The starting design was a 115-residue nanobody modelled against a cupin domain-containing (S)-ureidoglycine aminohydrolase from Micrococcales. No binder described here was made or assayed; all structures and binding effects are computed predictions.

Target sequence: MSAGGESAADEAAAVTGAGGVTGMQPGSVVHARGASLSHEPVEGWQKVSGEPTTAAHELGAFAGTEFGLWEMSAGSMLDVEADEVFLVIGGTATVEFLEPELPSIDLEPGSIVRLGEGMRTRWTVTGAPLRKLYVVEGGE

Starting nanobody: QVQLQESGGGLVQAGGSLRLSCAASGSILSIRWMTWYRQAPGKQREWVATMVIIGPLYYASSVEGRFTLSRDNAKNTVYLQMNSLKPEDTAVYYCNLQAKYVQYWGQGTQVTVSS

Predicted structure:
């Protein structure tokens, strides 16, 4: 089936991710906006308001990095950040920086953000879901 | 890869104490937090306590004041000291580690508190 009969976004993500532990191969494509992600409730210590859920799906590794998709539903949660860069694909949110204290930032599609390892934050998603492409140091 | 091994479970009388250990091995980089969960037969997994690495400790209200997290960086081990145990603390206790965007789970250790 070369699987050509399915919607390109859903099947590309499913076929690319489902097939193995190697992640995306050169020449492959994932349509990030339409990819299906499996959500779980946030941990008890993370919940601030609402019933937020998150999803993460690794897409692959490249040049010493790992990259993938992360998503958060409506609500507010505490988080502790990895050392990373991310690009917002969809949604809107505010990120407050609790430690170190920094001015809060507002996220919209197209936002590119640099986070440092161990930053403690509070995320509030108002235009759900908030989806991002993350890039982190690889080797895990 | 990170691998987790819990230990320290067992049978104990109500009012007693146990110390659980969660030893992490493998590539020990970029750990964001370590969490203890528990699951009693027929029940959903319940959050117990979380240690944010270089940060605060969090406890579920049902265990606060009785359970204490600590760690030994030299051994890459997190401990859960469980005091004043009650029969309702009976469960399989699981260690979970959040590294960047990946979670790792241990196999669990049984805690049984008899009345």
């Amino acid at each position: 089936m070369s699987a050509g009969g399915e919607s390109a976004a859903d099947e590309a993500a499913a076929v690319t991710g489902a097939g193995g532990v190697t992640g995306m191969q050169p020449g492959s494509v994932v349509h990030a906006r339409g990819a299906s992600l499996s959500h779980e409730p946030v941990e008890g210590w993370q919940k601030v308001s609402g019933e937020p859920t998150t999803a993460a799906h690794e897409l692959g590794a490249f040049a010493g990095t790992e990259f993938g998709l992360w998503e958060m539903s409506a609500g507010s949660m505490l988080d502790v950040e990895a050392d990373e860069v991310f690009l917002v694909i969809g949604g809107t949110a505010t990120v407050e920086f609790l430690e170190p204290e920094l001015p809060s930032i507002d996220l919209e599609p197209g936002s590119i953000v640099r986070l440092g390892e161990g930053m403690r934050t509070r995320w509030t998603v108002t235009g759900a879901p908030l989806r991002k492409l993350y890039v982190v140091e690889g080797g895990e | 890869q990170v691998q987790l091994q819990e230990s320290g479970g067992g049978l104990v009388q109500a009012g007693g104490s146990l110390r659980l250990s969660c030893a992490a091995s493998g590539s020990i980089l970029s750990i964001r937090w370590m969490t203890w969960y528990r699951q009693a037969p027929g029940k959903q997994r319940e959050w117990v306590a979380t240690m944010v690495i270089i940060g605060p400790l969090y406890y579920a209200s049902s265990v606060e004041g009785r359970f204490t997290l600590s760690r030994d960086n030299a051994k890459n081990t997190v401990y859960l000291q469980m005091n004043s145990l009650k029969p309702e603390d009976t469960a399989v206790y699981y260690c979970n580690l959040q590294a960047k965007y990946v979670q790792y789970w241990g196999q669990g250790t049984q805690v049984t508190v008899s009345s």

Residues are numbered sequentially along each chain, not by an antibody scheme. The nanobody sat against a largely acidic surface, with its Trp33, Trp47, Thr50, Val52 and Tyr58 gathered around target Trp45. Binder Arg32 formed a salt bridge with target Asp79, and framework Tyr37 hydrogen-bonded to target Glu43. From CDR3, Tyr101 lay against the target's Trp70, Tyr134 and Val136 and made hydrogen bonds to its Glu84 and Lys132. Each step below mutated the working design, meaning the best nanobody so far, and was compared with it.

## Step 1: Positions 30, 33 and 52

Serine 30 was changed to histidine, tryptophan 33 to arginine and valine 52 to leucine. The modelled interface improved, and this variant became the working design.

In CDR1, Ser30 had only grazed the target, whereas His30 rested on target Glu137 and Gly139 and hydrogen-bonded to the backbone of Gly138. Arg33 still touched target Trp45 and added salt bridges to Glu43 and Asp79, which tryptophan cannot form. Leu52 in CDR2 kept target Trp45 but lost Val80, and binder Arg32 switched from target Asp79 to Glu117. A positive charge between two carboxylates was plausibly helpful, although the three mutations share the credit.

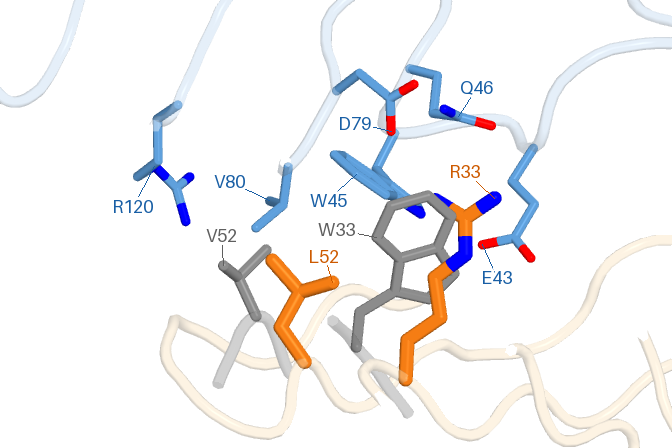
Tryptophan 33 to arginine and valine 52 to leucine near target Glu43, Trp45 and Asp79, with old side chains gray, new ones orange and target residues blue. Throughout, dashed lines are the polar contacts of just the one model drawn; the text follows the consensus of the predictions, so the two can differ.

## Step 2: Positions 27, 50 and 58

With serine 27 changed to arginine, threonine 50 to isoleucine and tyrosine 58 to glycine, predicted affinity decreased sharply.

The nanobody adopted a different pose, in which Arg27 paired with target Glu117 and Glu137. In CDR2, however, Ile50 lacked the hydroxyl that had bonded to target Glu43, and neither it nor Gly58 held target Trp45. The new salt bridges apparently could not compensate, and the working design was kept.

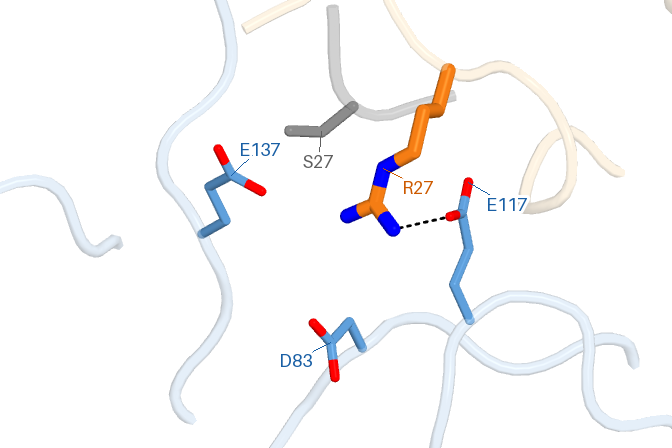
Serine 27 to arginine near target Glu117 and Glu137, with the old binder laid onto the new pose.

## Step 3: Positions 27 and 101

Changing serine 27 to leucine and tyrosine 101 to valine gave a variant far inferior by the score, and it was set aside.

The pose shifted, and Leu27 found no lasting partner. Val101 still touched target Trp70 and Tyr134, but lost Ala56, Val136 and the hydrogen bonds to Glu84 and Lys132. Valine may have been too small for this patch, though the mutation at 27 could also have contributed.

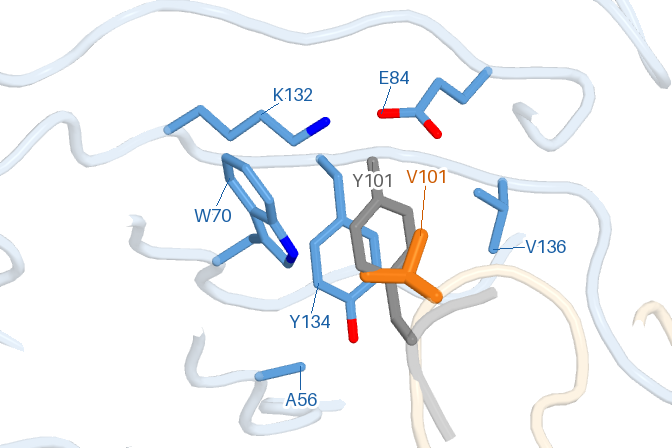
Tyrosine 101 to valine among target Trp70, Glu84, Lys132, Tyr134 and Val136.

## Step 4: Positions 33, 100 and 101

Arginine 33 became alanine, lysine 100 became serine and tyrosine 101 became tryptophan. The modelled interface deteriorated severely, so none was kept.

No reliable pose emerged, leaving only the old contacts to reason from. The mutations removed Arg33's salt bridges and those from Lys100 to target Asp79 and Glu81, while putting a larger ring at 101. Any of these could have mattered.

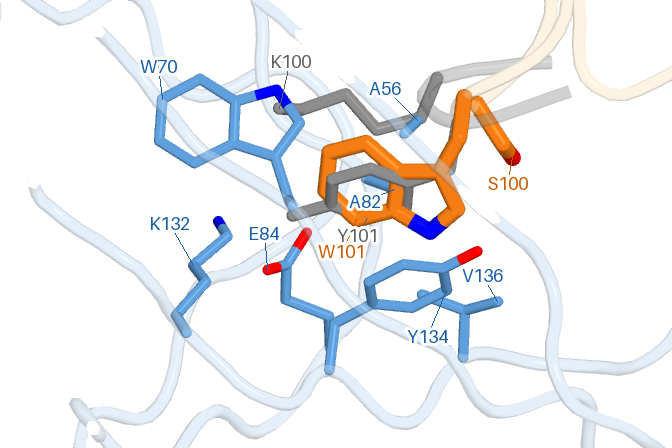
Tyrosine 101 to tryptophan and lysine 100 to serine near target Trp70, Ala82 and Tyr134.

## Step 5: Positions 30 and 50

Predicted affinity decreased greatly when histidine 30 was changed to leucine and threonine 50 to methionine, and the working design stood.

This variant could not be placed with confidence either. His30 had hydrogen-bonded to the backbone of target Gly138, and Thr50 to target Glu43. Neither replacement offers a side-chain hydrogen-bond donor, which may explain the loss.

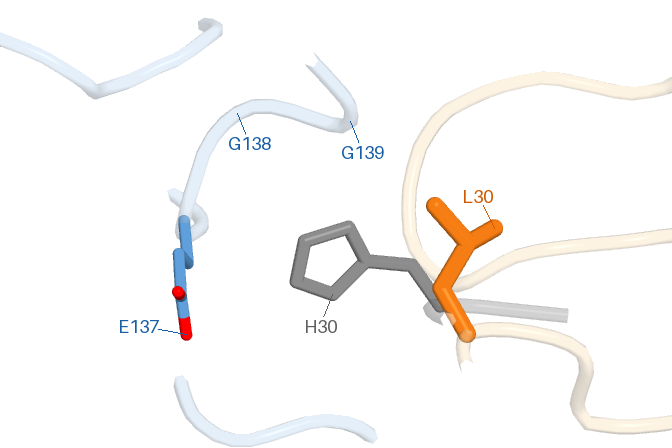
Histidine 30 to leucine beside target Glu137, Gly138 and Gly139, with the variant laid onto the earlier pose.

## Step 6: Positions 27 and 35

Serine 27 to arginine was paired with threonine 35 to aspartate. The result was much inferior by the score and was dropped.

Thr35 had hydrogen-bonded to target Glu43, so aspartate would put one negative charge beside another. That repulsion may explain why the nanobody settled in a different pose, where neither Asp35 nor Arg27 kept hold of the target.

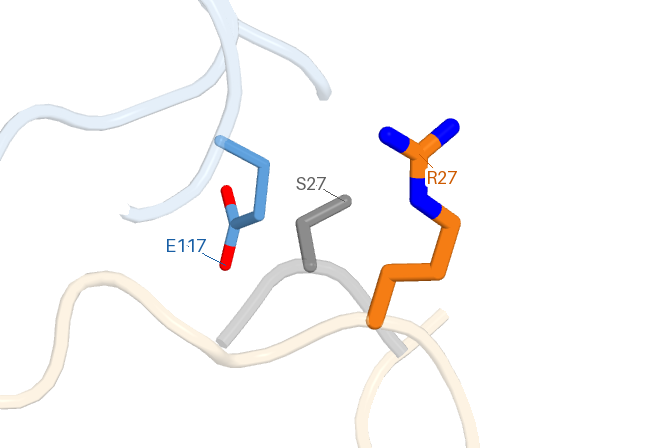
Serine 27 to arginine and target Glu117, with the old binder laid onto the new pose.

## Step 7: Positions 33 and 101

Mutating arginine 33 to asparagine and tyrosine 101 to histidine made the modelled interface deteriorate markedly. Both were discarded.

The prediction gave no dependable pose. Neutral asparagine cannot reproduce the salt bridges to target Glu43 and Asp79, and histidine offers less nonpolar surface to target Trp70 and Tyr134. Two separate parts of the interface were probably weakened at once.

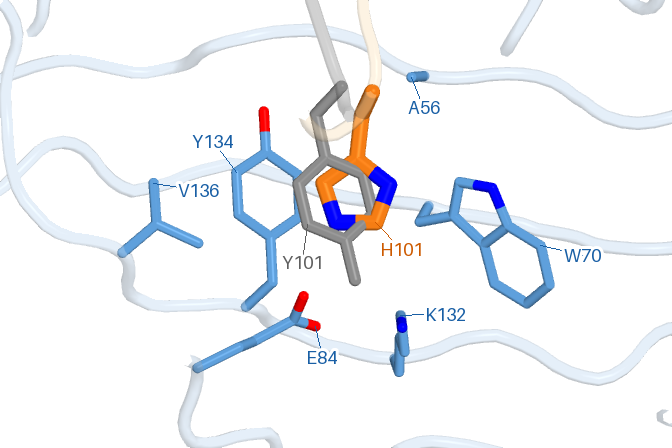
Tyrosine 101 to histidine near target Trp70, Glu84, Lys132 and Tyr134.

## Step 8: Positions 32 and 58

Arginine 32 was replaced by lysine and tyrosine 58 by leucine. Predicted affinity decreased steeply, leaving the working design unchanged.

Arg32 had touched target Ala82 and paired with Glu117. In the shifted pose, Lys32 lay on target Trp45 without a salt bridge, while Leu58 lost Trp45 and binder Thr35 lost its bond to target Glu43. Preserving charge and hydrophobicity was not enough, perhaps because the flat guanidinium group and aromatic ring also mattered.

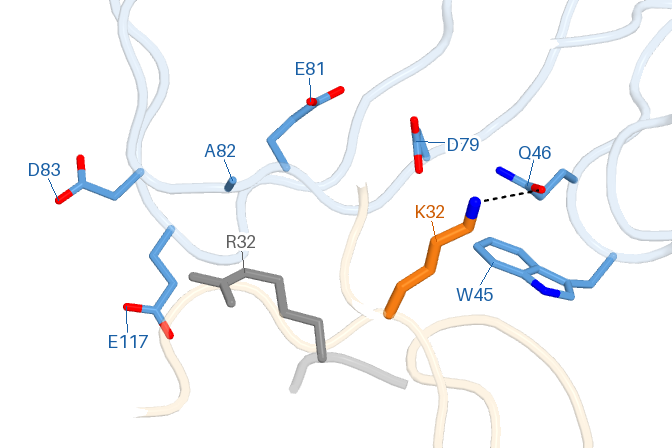
Arginine 32 to lysine near target Trp45, Ala82 and Glu117.

## Step 9: Positions 32 and 101

The variant with arginine 32 changed to tyrosine and tyrosine 101 to tryptophan was far inferior by the score and went no further.

Its position on the target was uncertain. Tyr32 could not supply the salt bridge to target Glu117, and Trp101 lacked the hydroxyl suited to target Glu84 and Lys132. As in step 4, the tryptophan's own effect could not be separated out.

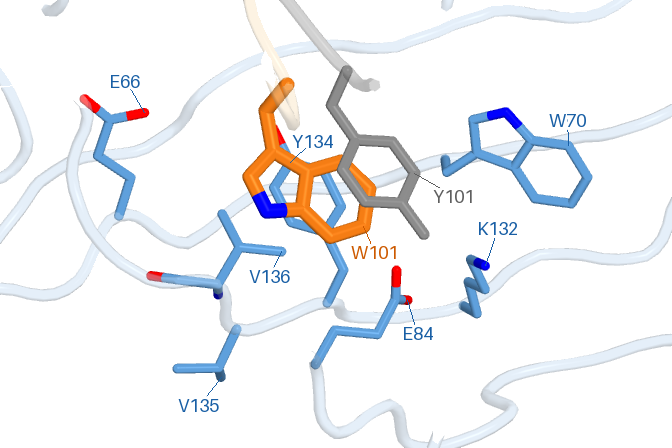
Tyrosine 101 to tryptophan near target Trp70, Glu84 and Tyr134, with the variant laid onto the earlier pose.

## Step 10: Positions 32, 33 and 52

Arginine 32 went to asparagine, arginine 33 to leucine and leucine 52 to phenylalanine. The modelled interface deteriorated greatly, and the mutations were not retained.

As the pose shifted, Phe52 spread over target Trp45, Val80 and Arg120. Asn32 and Leu33 touched target Val80 and Trp45, respectively, but the salt bridges of both arginines were gone. Extra packing seemed a poor exchange for charge pairing on this acidic surface.

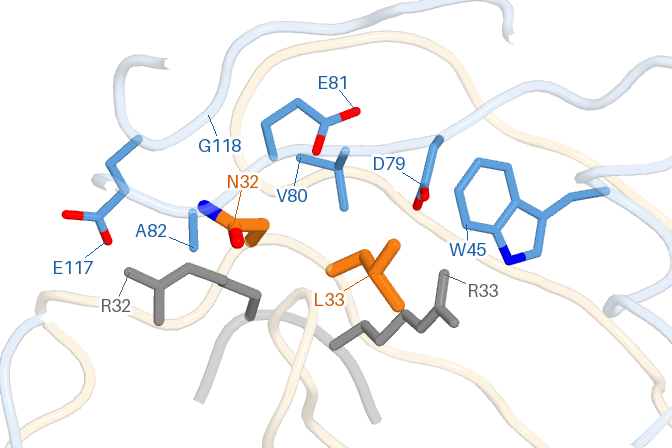
Arginine 32 to asparagine and arginine 33 to leucine near target Trp45, Asp79, Val80 and Glu117.

## Step 11: Positions 58 and 101

Changing tyrosine 58 to histidine and tyrosine 101 to isoleucine left predicted affinity about the same. The working design kept both tyrosines.

The pose shifted, but His58 preserved a ring against target Trp45. Ile101 gave up the hydrogen bonds to target Glu84 and Lys132 while holding Trp70, Tyr134 and Val136, the last of which Val101 had missed. This suggests that the hydrogen bonds were dispensable when enough nonpolar contact remained.

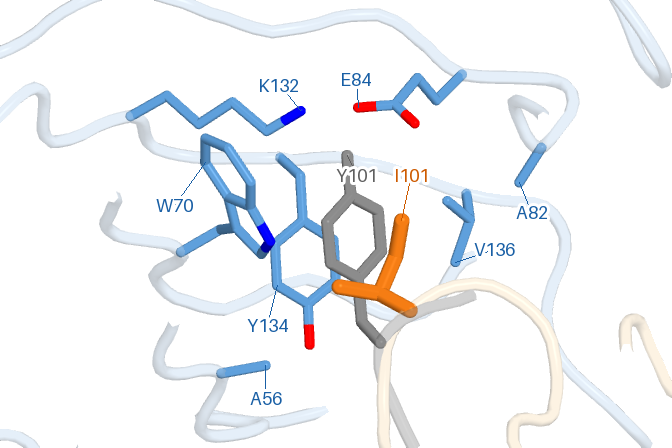
Tyrosine 101 to isoleucine among target Trp70, Tyr134 and Val136.

## Step 12: Positions 52 and 56

After leucine 52 was changed to arginine and proline 56 to alanine, predicted affinity decreased substantially, and the variant was abandoned.

The nanobody took up another pose, with Arg52 bridging to target Glu11 instead of resting on Trp45. Ala56 lost proline's faint contact with target Arg120. A positive charge probably suited the original site poorly, since it was largely nonpolar and had that arginine nearby.

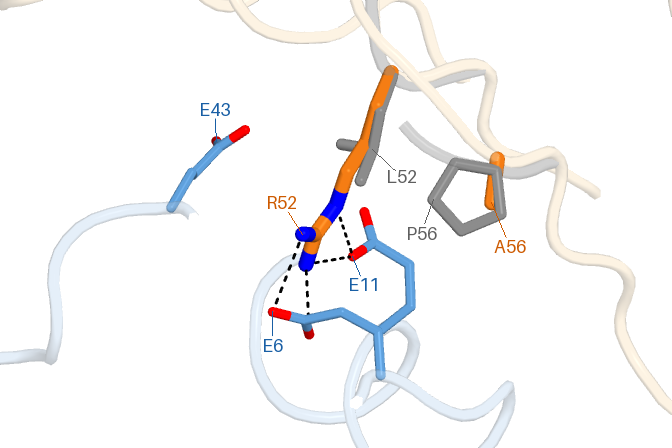
Leucine 52 to arginine and proline 56 to alanine, shown with target Glu6, Glu11 and Glu43 and the old binder laid onto the new pose.

## Step 13: Positions 98 and 100

Glutamine 98 was changed to leucine and lysine 100 to asparagine. The variant was superior by the score and became the working design.

Gln98 had only brushed target Glu43, and Leu98 made no persistent contact. Lys100 had paired with target Asp79 and Glu81, but also lay near the like charge of target Lys132. In the shifted pose, Asn100 touched target Val136 and hydrogen-bonded to the backbone of Glu137. Binder Arg32 left target Glu117, returning to Asp79 and the backbone of Val80. Removing the lysine may have relieved repulsion and freed Asp79 for Arg32, although neither mutation was tried alone.

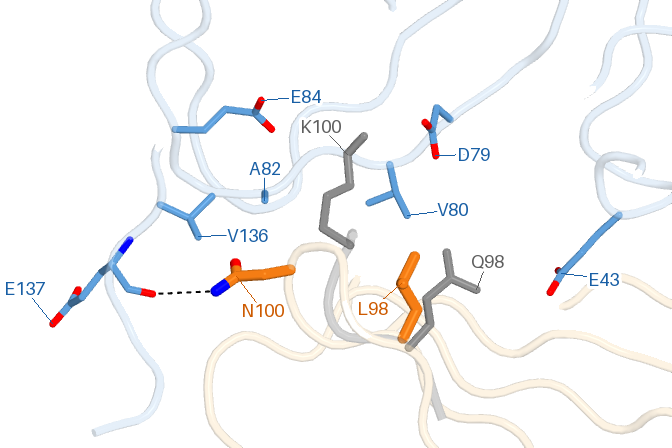
Lysine 100 to asparagine and glutamine 98 to leucine near target Glu43, Asp79, Val136 and Glu137.

## Step 14: Positions 57 and 99

With leucine 57 and alanine 99 both changed to lysine, predicted affinity increased, and the pair entered the working design.

Position 57 in CDR2 had no stable contact before or after, and Lys99 in CDR3 merely skimmed target Gly139. Elsewhere, binder Leu52 gained target Arg120 and Ile54 gained Gly118, while Leu29 lost Gly139. The lysines' own contacts do not explain the gain; general attraction to the acidic target is one possibility.

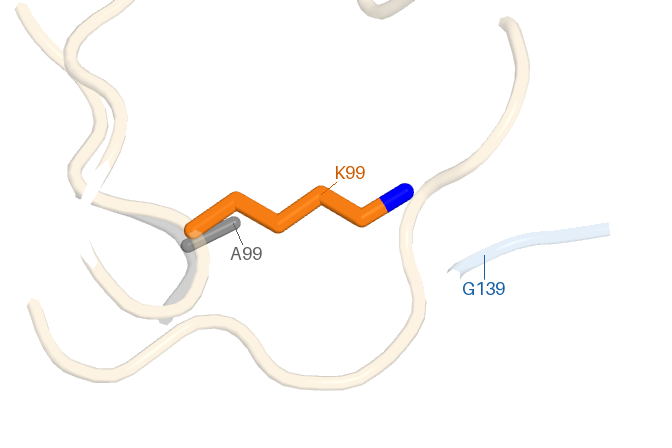
Alanine 99 to lysine beside target Gly139.

## Step 15: Positions 27 and 55

Serine 27 to threonine, together with glycine 55 to valine, made the modelled interface deteriorate sharply. Neither was adopted.

Ser27 had by now formed a hydrogen bond to the backbone of target Glu140, which Thr27 scarcely reached. Val55 lost glycine's light touch on target Arg120, and the newly gained contacts of binder Leu52 and Ile54 disappeared, although Arg33 picked up target Asp79. Branched valine may have restricted a CDR2 conformation that glycine allowed.

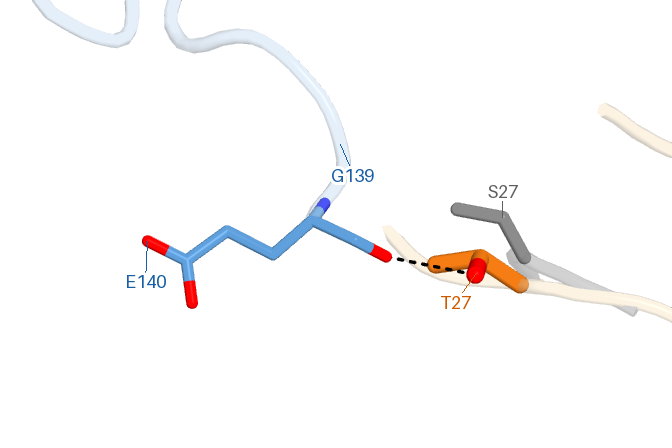
Serine 27 to threonine near target Gly139 and Glu140.

## Step 16: Positions 31, 32 and 52

Isoleucine 31 became proline, arginine 32 methionine and leucine 52 isoleucine. Predicted affinity decreased by a wide margin, and the working design stayed.

The pose shifted. Pro31 only grazed target Glu117, as Ile31 had, and Ile52 kept target Trp45 and Val80 but lost Arg120. Met32 retained none of arginine's contacts with target Asp79, Val80, Glu81 and Ala82, probably the main cost.

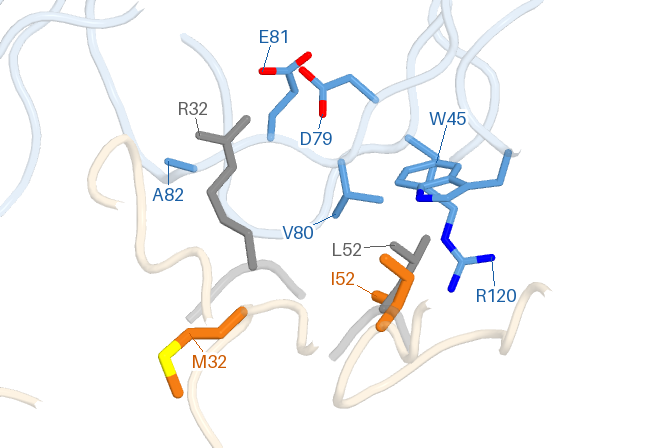
Arginine 32 to methionine and leucine 52 to isoleucine near target Trp45, Asp79, Val80 and Arg120.

## The resulting design

The best design carried the mutations of steps 1, 13 and 14: His30, Arg33, Leu52, Lys57, Leu98, Lys99 and Asn100. It was far superior to the start by the score, and its interface was predicted with confidence.

Final nanobody: QVQLQESGGGLVQAGGSLRLSCAASGSILHIRRMTWYRQAPGKQREWVATMLIIGPKYYASSVEGRFTLSRDNAKNTVYLQMNSLKPEDTAVYYCNLLKNYVQYWGQGTQVTVSS

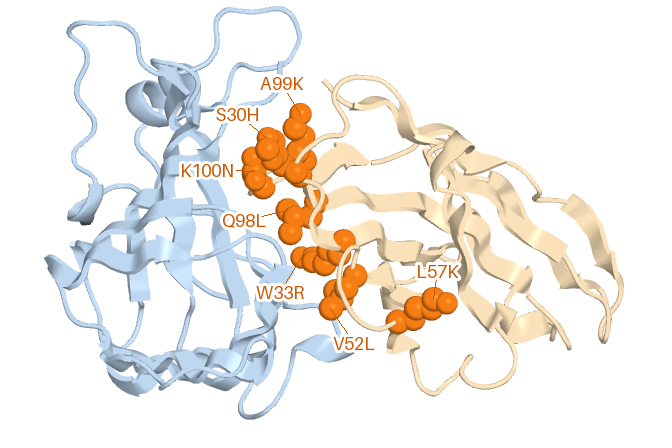
The whole final complex, with the target pale blue, the binder pale orange and side chains that differ from the start as orange spheres.

## What this target wants from a binder

Because mutations always came in groups, preferences at single positions remain inferences. The predictions favor arginines at binder positions 32 and 33, paired with target Asp79 and Glu43, with the hydroxyls of Thr35, Tyr37 and Thr50 also bonding to Glu43. They favor covering target Trp45 with binder Trp47, Leu52 and an aromatic ring at 58. Position 101 suits a side chain that spans target Trp70, Tyr134 and Val136: tyrosine did so, and isoleucine was tolerated alongside His58. Near the target's C-terminus, they favor polar Ser27, His30 and Asn100 on the binder.

The predictions disfavor losing either arginine, placing an acid at 35, making 50 purely hydrophobic, or enlarging Ser27 or Gly55. Valine, histidine and tryptophan at 101 appeared only in much inferior variants. Positive charge appears to need careful placement: it accompanied gains at 33, 57 and 99, but losses when added at 27 or 52, and the modelled interface improved in the step that replaced Lys100 with asparagine.